Engineer: The site on this bacterial MaoC-like domain-containing protein poses a mixed chemical problem: a strand with backbone groups needing hydrogen-bond partners, charged side chains around it, and a hydrophobic stretch of helix alongside. We have an 85-residue minibinder to fit against it.

The target sequence is: MTKPVDFEAIQIGDFIPSFVRTTHFAEWNRYAAVNDEFIPIHMDDEAGRAAGNQSGAFGMGNLRLAYLVNMLRAWIGDGGEIRSLTVKYRAMNQKGDQLSCIGEITGKEIVNGSQLVHLKVDVVSQDGQSTTPGEATVALA

The starting binder is: SDKIQRIINKAKEILKKRGKVPVSKPEVLKSDGEGKALVKLLVRNKKGKIVTYLIDIISPKLFRLIEEEEDGEKVVTLQLLTPND

Analyst: Every structure and outcome here is computed, and none is measured. In the starting model, the binder's fifth strand pairs with the target's strand from Arg83 to Tyr89, while its first strand reaches target Val34, Asn35 and Ala66.

Engineer: Binder Ala37, in the second strand, has no steady target contact. Evaluate the effect of Ala37Gly on affinity.

Analyst: Predicted affinity increases, making this variant the current lead. Gly37 only grazes target Arg73. Binder Leu38 gains contact with target Val69 and binder Lys40 with target Asn35, while binder Ser31 loses its hydrogen bond to target Asn70. Removing the methyl group may let the sheet settle differently.

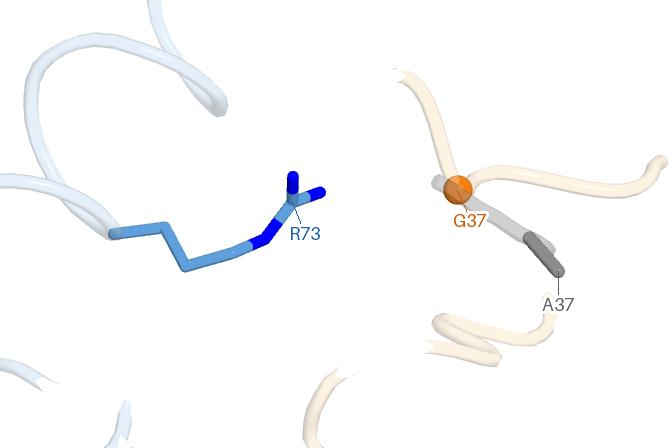
Ala37Gly near target Arg73, with old side chains in gray, new ones in orange and target residues in blue. These views use one predicted model apiece and draw its polar contacts as dashes; the text goes by what most predictions agree on, which may be fewer bonds.

Engineer: In the binder's loops, Gly35 makes a backbone hydrogen bond to target Arg73, and Lys61 forms a salt bridge with target Glu81. Which direction does binding move with Gly35Trp plus Lys61Ile?

Analyst: Sharply downward in the prediction, with no reliable docking. Tryptophan could strain a loop suited to glycine, and isoleucine cannot form the salt bridge, but their effects cannot be separated.

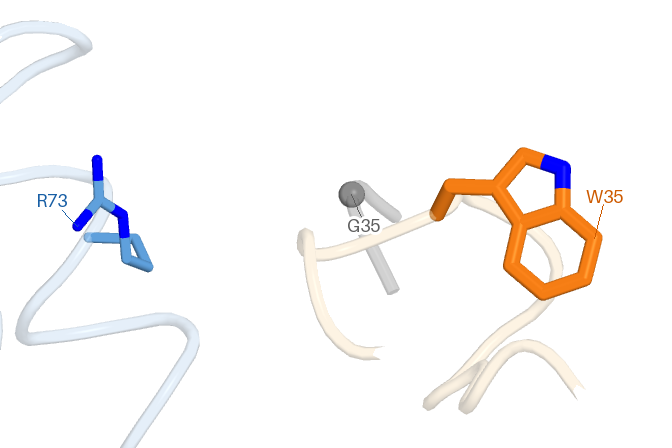
Gly35Trp, shown with target Arg73.

Engineer: Binder Leu38, in the second strand, rests against target Ala66 and Val69. Would Leu38Ser bind any differently from the current lead?

Analyst: Yes, it is predicted to bind more weakly. Ser38 holds no steady contact, the pose shifts, and binder Glu27 ends up near the like-charged target Asp36. Serine is probably too small and polar to cover that hydrophobic patch.

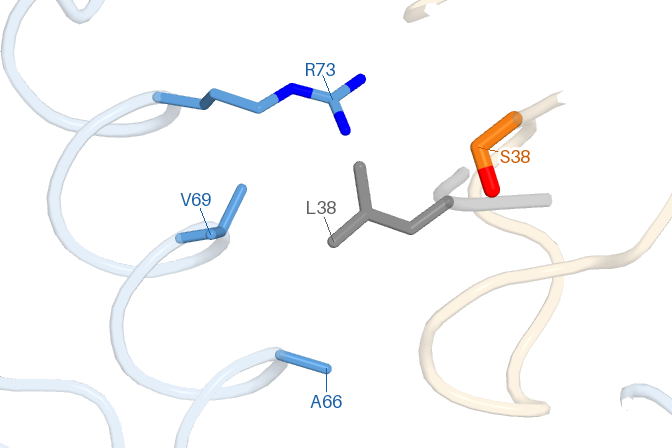
Leu38Ser, shown with target Ala66, Val69 and Arg73.

Engineer: Binder Ile58, in the third strand, lies against target Arg73. True or false: Ile58Tyr would boost affinity.

Analyst: False; predicted affinity goes down. Tyr58 reaches target Asp78 as well as Arg73, but binder Leu38 leaves target Ala66 and binder Lys40 leaves target Asn35. The larger ring may disturb the neighboring packing.

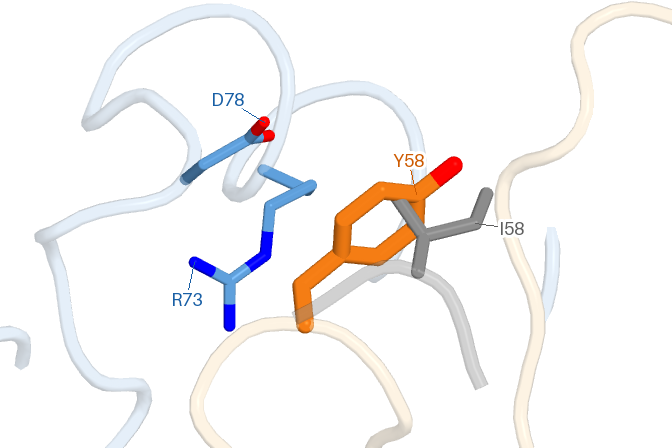
Ile58Tyr, shown with target Arg73 and Asp78.

Engineer: Binder Asp56, in the third strand, forms a salt bridge with target Arg73. Binder Val76, in the fifth, pairs backbones with target Val87 and touches Tyr89. Evaluate Asp56Pro together with Val76Glu.

Analyst: Predicted affinity decreases greatly, and no convincing complex emerges. Proline removes a charge and a backbone NH from a strand, while glutamate brings charge to a hydrophobic contact. Either could be responsible.

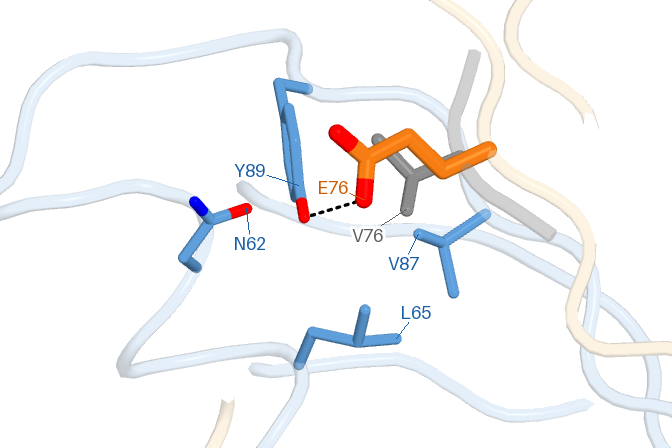
Val76Glu, shown with target Asn62, Leu65, Val87 and Tyr89.

Engineer: Binder Lys74, also in the fifth strand, pairs backbones with target Tyr89 and leans on it. Which direction does binding move with Lys74Glu?

Analyst: Nowhere; the prediction stays about flat, and we keep lysine. Glu74 preserves both interactions, suggesting that the backbone matters more here than the sign of the charge.

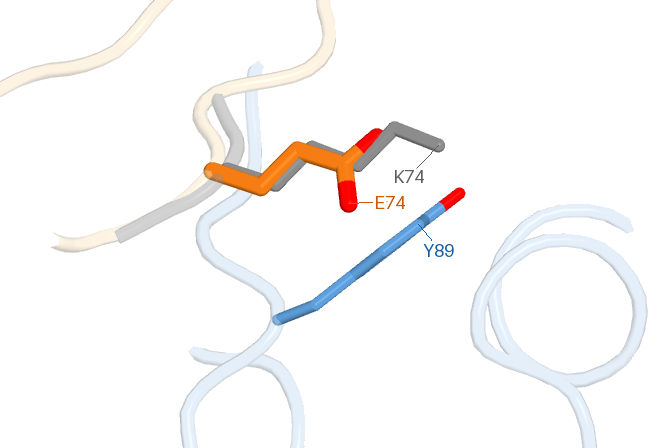
Lys74Glu, shown with target Tyr89.

Engineer: Binder Leu29, in the first strand, touches target Val34. Binder Leu80, in the fifth, lies against target Glu81 and Arg83 and pairs backbones with Arg83. Would Leu29Ile plus Leu80Ile change binding?

Analyst: Yes, modelled binding is weaker. Ile29 contacts target Asn35 instead, and Ile80 keeps Arg83 but loses Glu81. The pose shifts, taking binder Leu38 off the target helix. Branching closer to the backbone may alter the fit at either position.

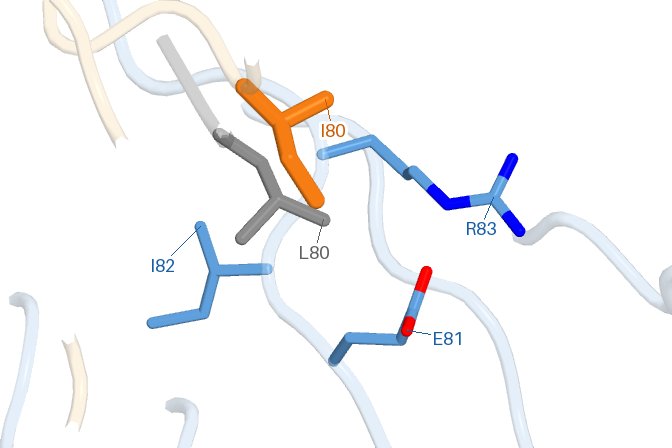
Leu80Ile, shown with target Glu81, Ile82 and Arg83.

Engineer: Binder Gln79, in the fifth strand, hydrogen-bonds to the backbone of target Arg83. True or false: Gln79Glu would raise affinity.

Analyst: False; computed affinity falls. Glu79 only brushes Arg83. Glutamine's amide can donate a hydrogen bond to a backbone carbonyl and a carboxylate cannot, which probably explains the loss.

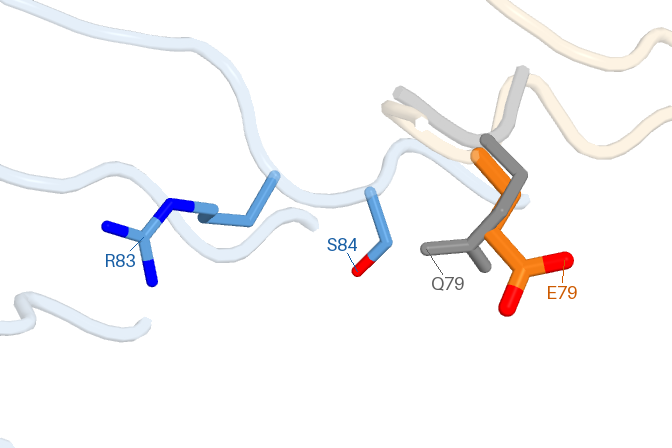
Gln79Glu, shown with target Arg83 and Ser84.

Engineer: In the binder's fourth strand, Phe63 rests on target Ile82, and Leu65 just grazes the target's own Leu65. Evaluate Phe63Val combined with Leu65Phe.

Analyst: Predicted affinity drops steeply, leaving no dependable pose. Shrinking one side chain could open a gap, and enlarging the other could cause crowding, though neither mutation is isolated.

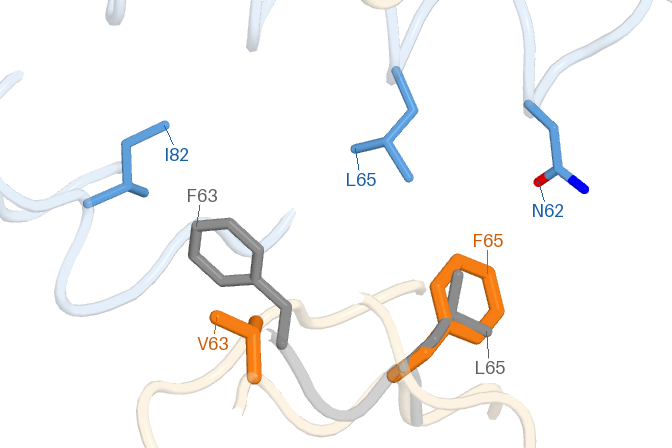
Leu65Phe and Phe63Val, shown with target Asn62, Leu65 and Ile82.

Engineer: Binder Glu34, in a loop, forms a salt bridge with target Arg21, and binder Val76 sits against target Val87 and Tyr89. Which way does binding move with Glu34Lys plus Val76Asn?

Analyst: Far downward, by prediction, with no trustworthy placement. Lysine would repel Arg21, and asparagine is more polar and less suited to a strand than valine. Both variants replacing Val76 fare badly, but each carries a second mutation.

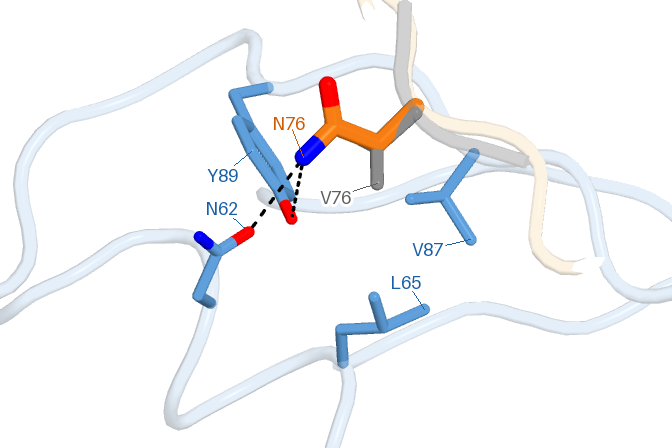
Val76Asn, shown with target Asn62, Leu65, Val87 and Tyr89.

Engineer: Binder Leu80 has its side chain against target Glu81 and Arg83. Would Leu80Gly bind any differently from the current lead?

Analyst: Yes, it is predicted to bind much more strongly, and it becomes the current lead. Gly80 keeps only the backbone bond to Arg83, and the pose shifts. Binder Arg18 now hydrogen-bonds to target Thr86, binder Glu73 meets target Lys88, and binder Thr82 meets target Arg83. Binder Leu38 leaves the target helix, and binder Glu34 loses its salt bridge. The gain plausibly comes from this new seating along the strand.

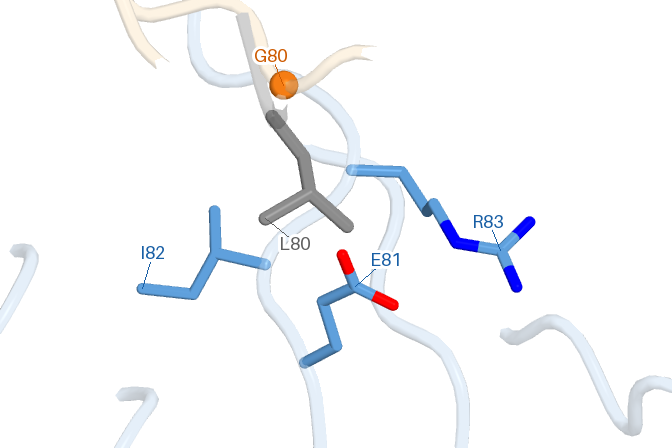
Leu80Gly, shown with target Glu81, Ile82 and Arg83.

Engineer: Binder Gly80 holds target Arg83 through its backbone alone. True or false: Gly80Gln would boost affinity.

Analyst: False; predicted affinity goes down sharply. Gln80 touches target Glu81, Ile82 and Arg83 and hydrogen-bonds to the Ile82 backbone. However, the pose shifts, and binder Arg18 and Gln79 lose their hydrogen bonds. The local gains seem to cost the better seating.

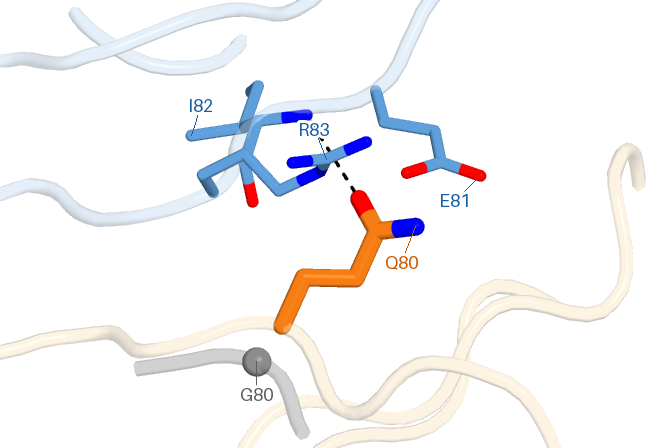
Gly80Gln, shown with target Glu81, Ile82 and Arg83.

Engineer: Binder Leu78, in the fifth strand, pairs backbones with target Leu85. Evaluate the effect of Leu78Phe.

Analyst: Modelled affinity decreases greatly. Phe78 keeps the pairing and adds contact with target Val69, Ile82 and Leu85. The contacts alone do not explain the drop, though the ring may be too bulky for the space.

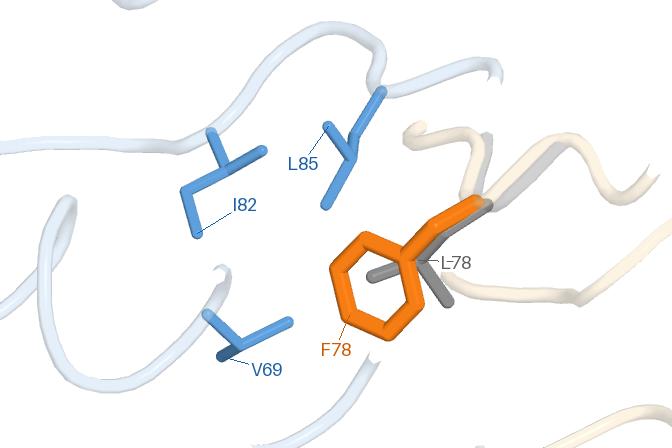
Leu78Phe, shown with target Val69, Ile82 and Leu85.

Engineer: Starting again from binder Leu78, paired with target Leu85, which direction does binding move with Leu78Gly?

Analyst: Steeply downward in the model, which finds no credible pose. Glycine probably loosens the pairing strand and leaves a hydrophobic gap. Taken with the phenylalanine result, this suggests a need for a medium-sized side chain.

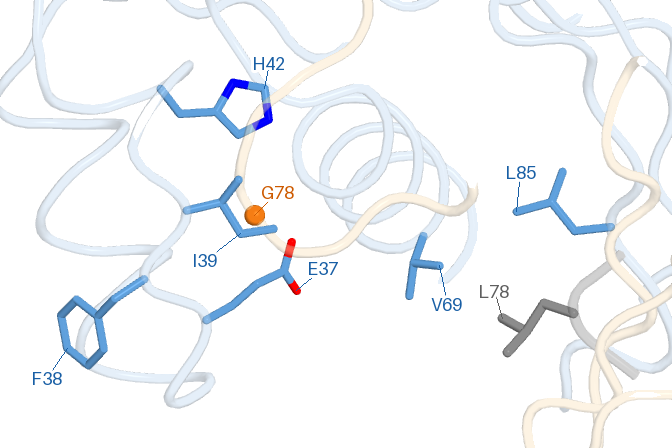
Leu78Gly, with the variant laid onto the earlier design's pose, near target Glu37, Phe38, Ile39, His42, Val69 and Leu85.

Engineer: Binder Lys74 pairs with target Tyr89, and binder Leu78 with target Leu85. Would Lys74Arg together with Leu78Phe alter binding?

Analyst: Yes, predicted binding is much weaker. Arg74 keeps lysine's contacts, and Phe78 again meets target Val69, Ile82 and Leu85. Since Leu78Phe alone causes a large drop, it is the likely cause here.

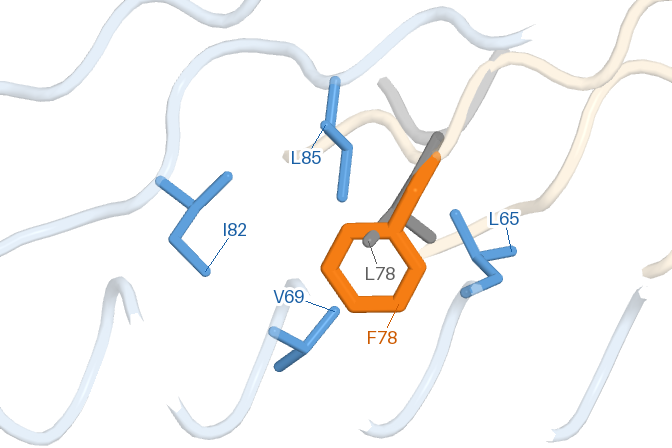
Leu78Phe, shown with target Leu65, Val69, Ile82 and Leu85.

Engineer: Binder Arg18, in the first helix, hydrogen-bonds to target Thr86. True or false: Arg18Asp would improve affinity.

Analyst: False; expected affinity declines. Asp18 makes no lasting contact, and a salt bridge between binder Glu73 and target Lys88 also goes. Aspartate is probably too short to reach Thr86, and it lacks arginine's hydrogen-bond donors.

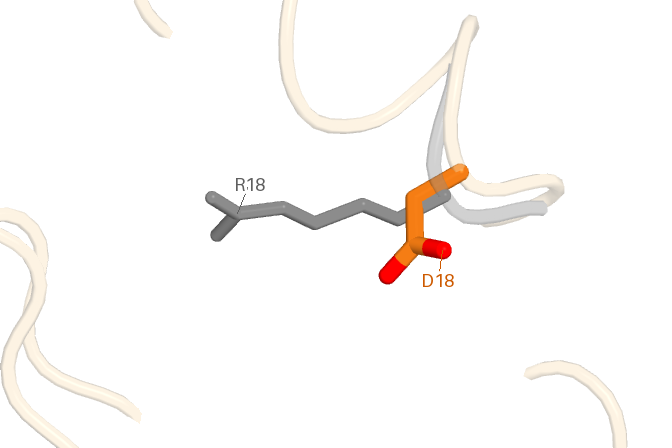
Arg18Asp, with the old binder laid onto the new pose and no target residue close enough to draw.

Engineer: Binder Leu42, in the second strand, has no steady contact with the target. Evaluate the effect of Leu42Lys.

Analyst: Predicted affinity increases, and this variant becomes the current lead. Lys42 makes no steady target contact either, so the contacts do not explain the gain.

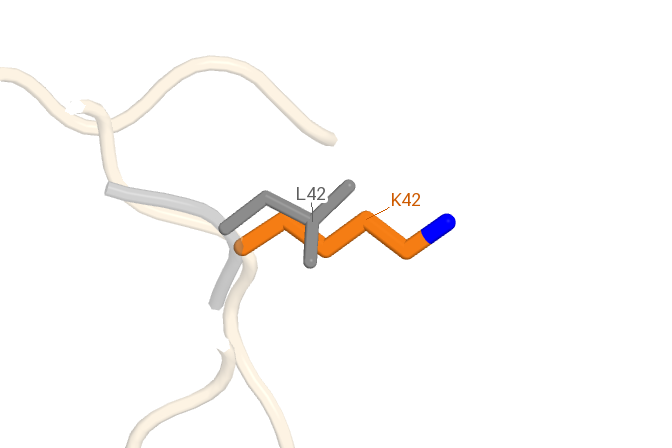
Leu42Lys, with no target residue close enough to draw.

Engineer: Binder Arg64, in the fourth strand, touches target Leu65, and binder Gly80 pairs with target Arg83. Which direction does binding move with Arg64Thr plus Gly80Arg?

Analyst: Upward in the prediction, so both mutations enter the current lead. Thr64 has no steady target contact. Arg80 keeps the backbone bond, lies against target Glu81 and Arg83, and forms a salt bridge with Glu81. That pairing could help, as could removing a charge beside hydrophobic target Leu65, but this variant cannot distinguish them.

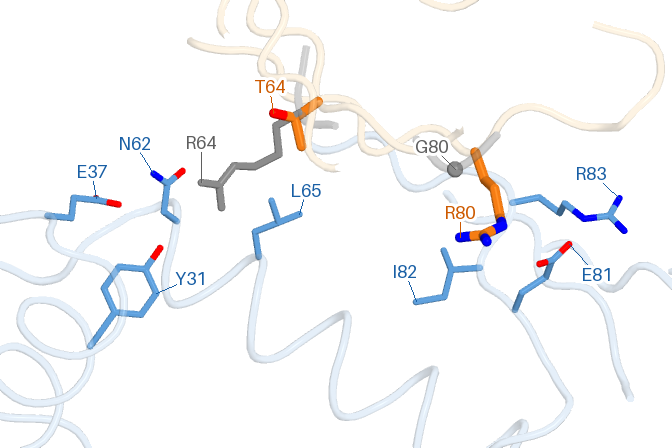
Gly80Arg and Arg64Thr, shown with target Tyr31, Glu37, Asn62, Leu65, Glu81, Ile82 and Arg83.

Engineer: Binder Arg80 has that salt bridge with target Glu81. Would Arg80Leu bind any differently from the current lead?

Analyst: No, essentially no differently in the prediction, and arginine stays. Leu80 keeps the packing and backbone bond, so the salt bridge appears dispensable. Leucine's earlier disadvantage against glycine may therefore depend on the surrounding residues, which now include binder Lys42 and Thr64.

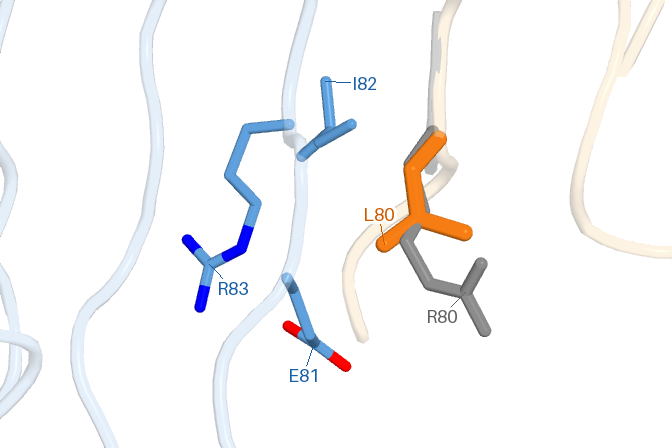
Arg80Leu, shown with target Glu81, Ile82 and Arg83.

Engineer: Which design comes out best overall?

Analyst: The one carrying Ala37Gly, Leu42Lys, Arg64Thr and Leu80Arg relative to the start. It is predicted to bind far better than the starting binder, with a confidently modelled interface.

Its sequence is: SDKIQRIINKAKEILKKRGKVPVSKPEVLKSDGEGKGLVKLKVRNKKGKIVTYLIDIISPKLFTLIEEEEDGEKVVTLQRLTPND

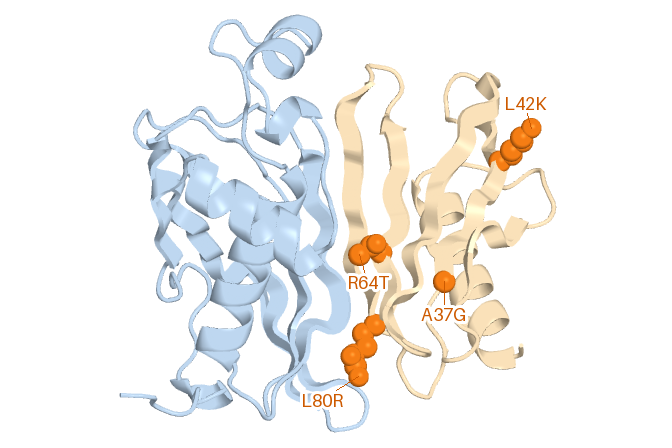
The whole final complex, with the target in pale blue, the binder in pale orange and side chains that differ from the start as orange spheres.

Engineer: What does this target want from a binder?

Analyst: The predictions favor a well-seated strand, with binder positions 74, 76, 78 and 80 pairing backbones with target Tyr89, Val87, Leu85 and Arg83. Binder Val75 and Thr77 support it against target Lys88 and Thr86, and binder Glu73 forms a salt bridge with target Arg90.

On the binder, they favor leucine at 78, a hydrogen-bond donor such as glutamine at 79, and a long donor such as arginine at 18. Valine looks prudent at 76, although its replacements never appear alone. Position 74 accepts either charge. Position 80 depends on context: glycine helps in one background, while arginine and leucine perform alike alongside Thr64. Gly37 and Lys42 help without any substantial target contact.

The predictions disfavor phenylalanine or glycine at binder position 78, acids at 18 or 79, and glutamine at 80. They also warn against adding bulk just to gain contacts, since several variants touch more target residues at the mutated position yet have lower predicted affinity.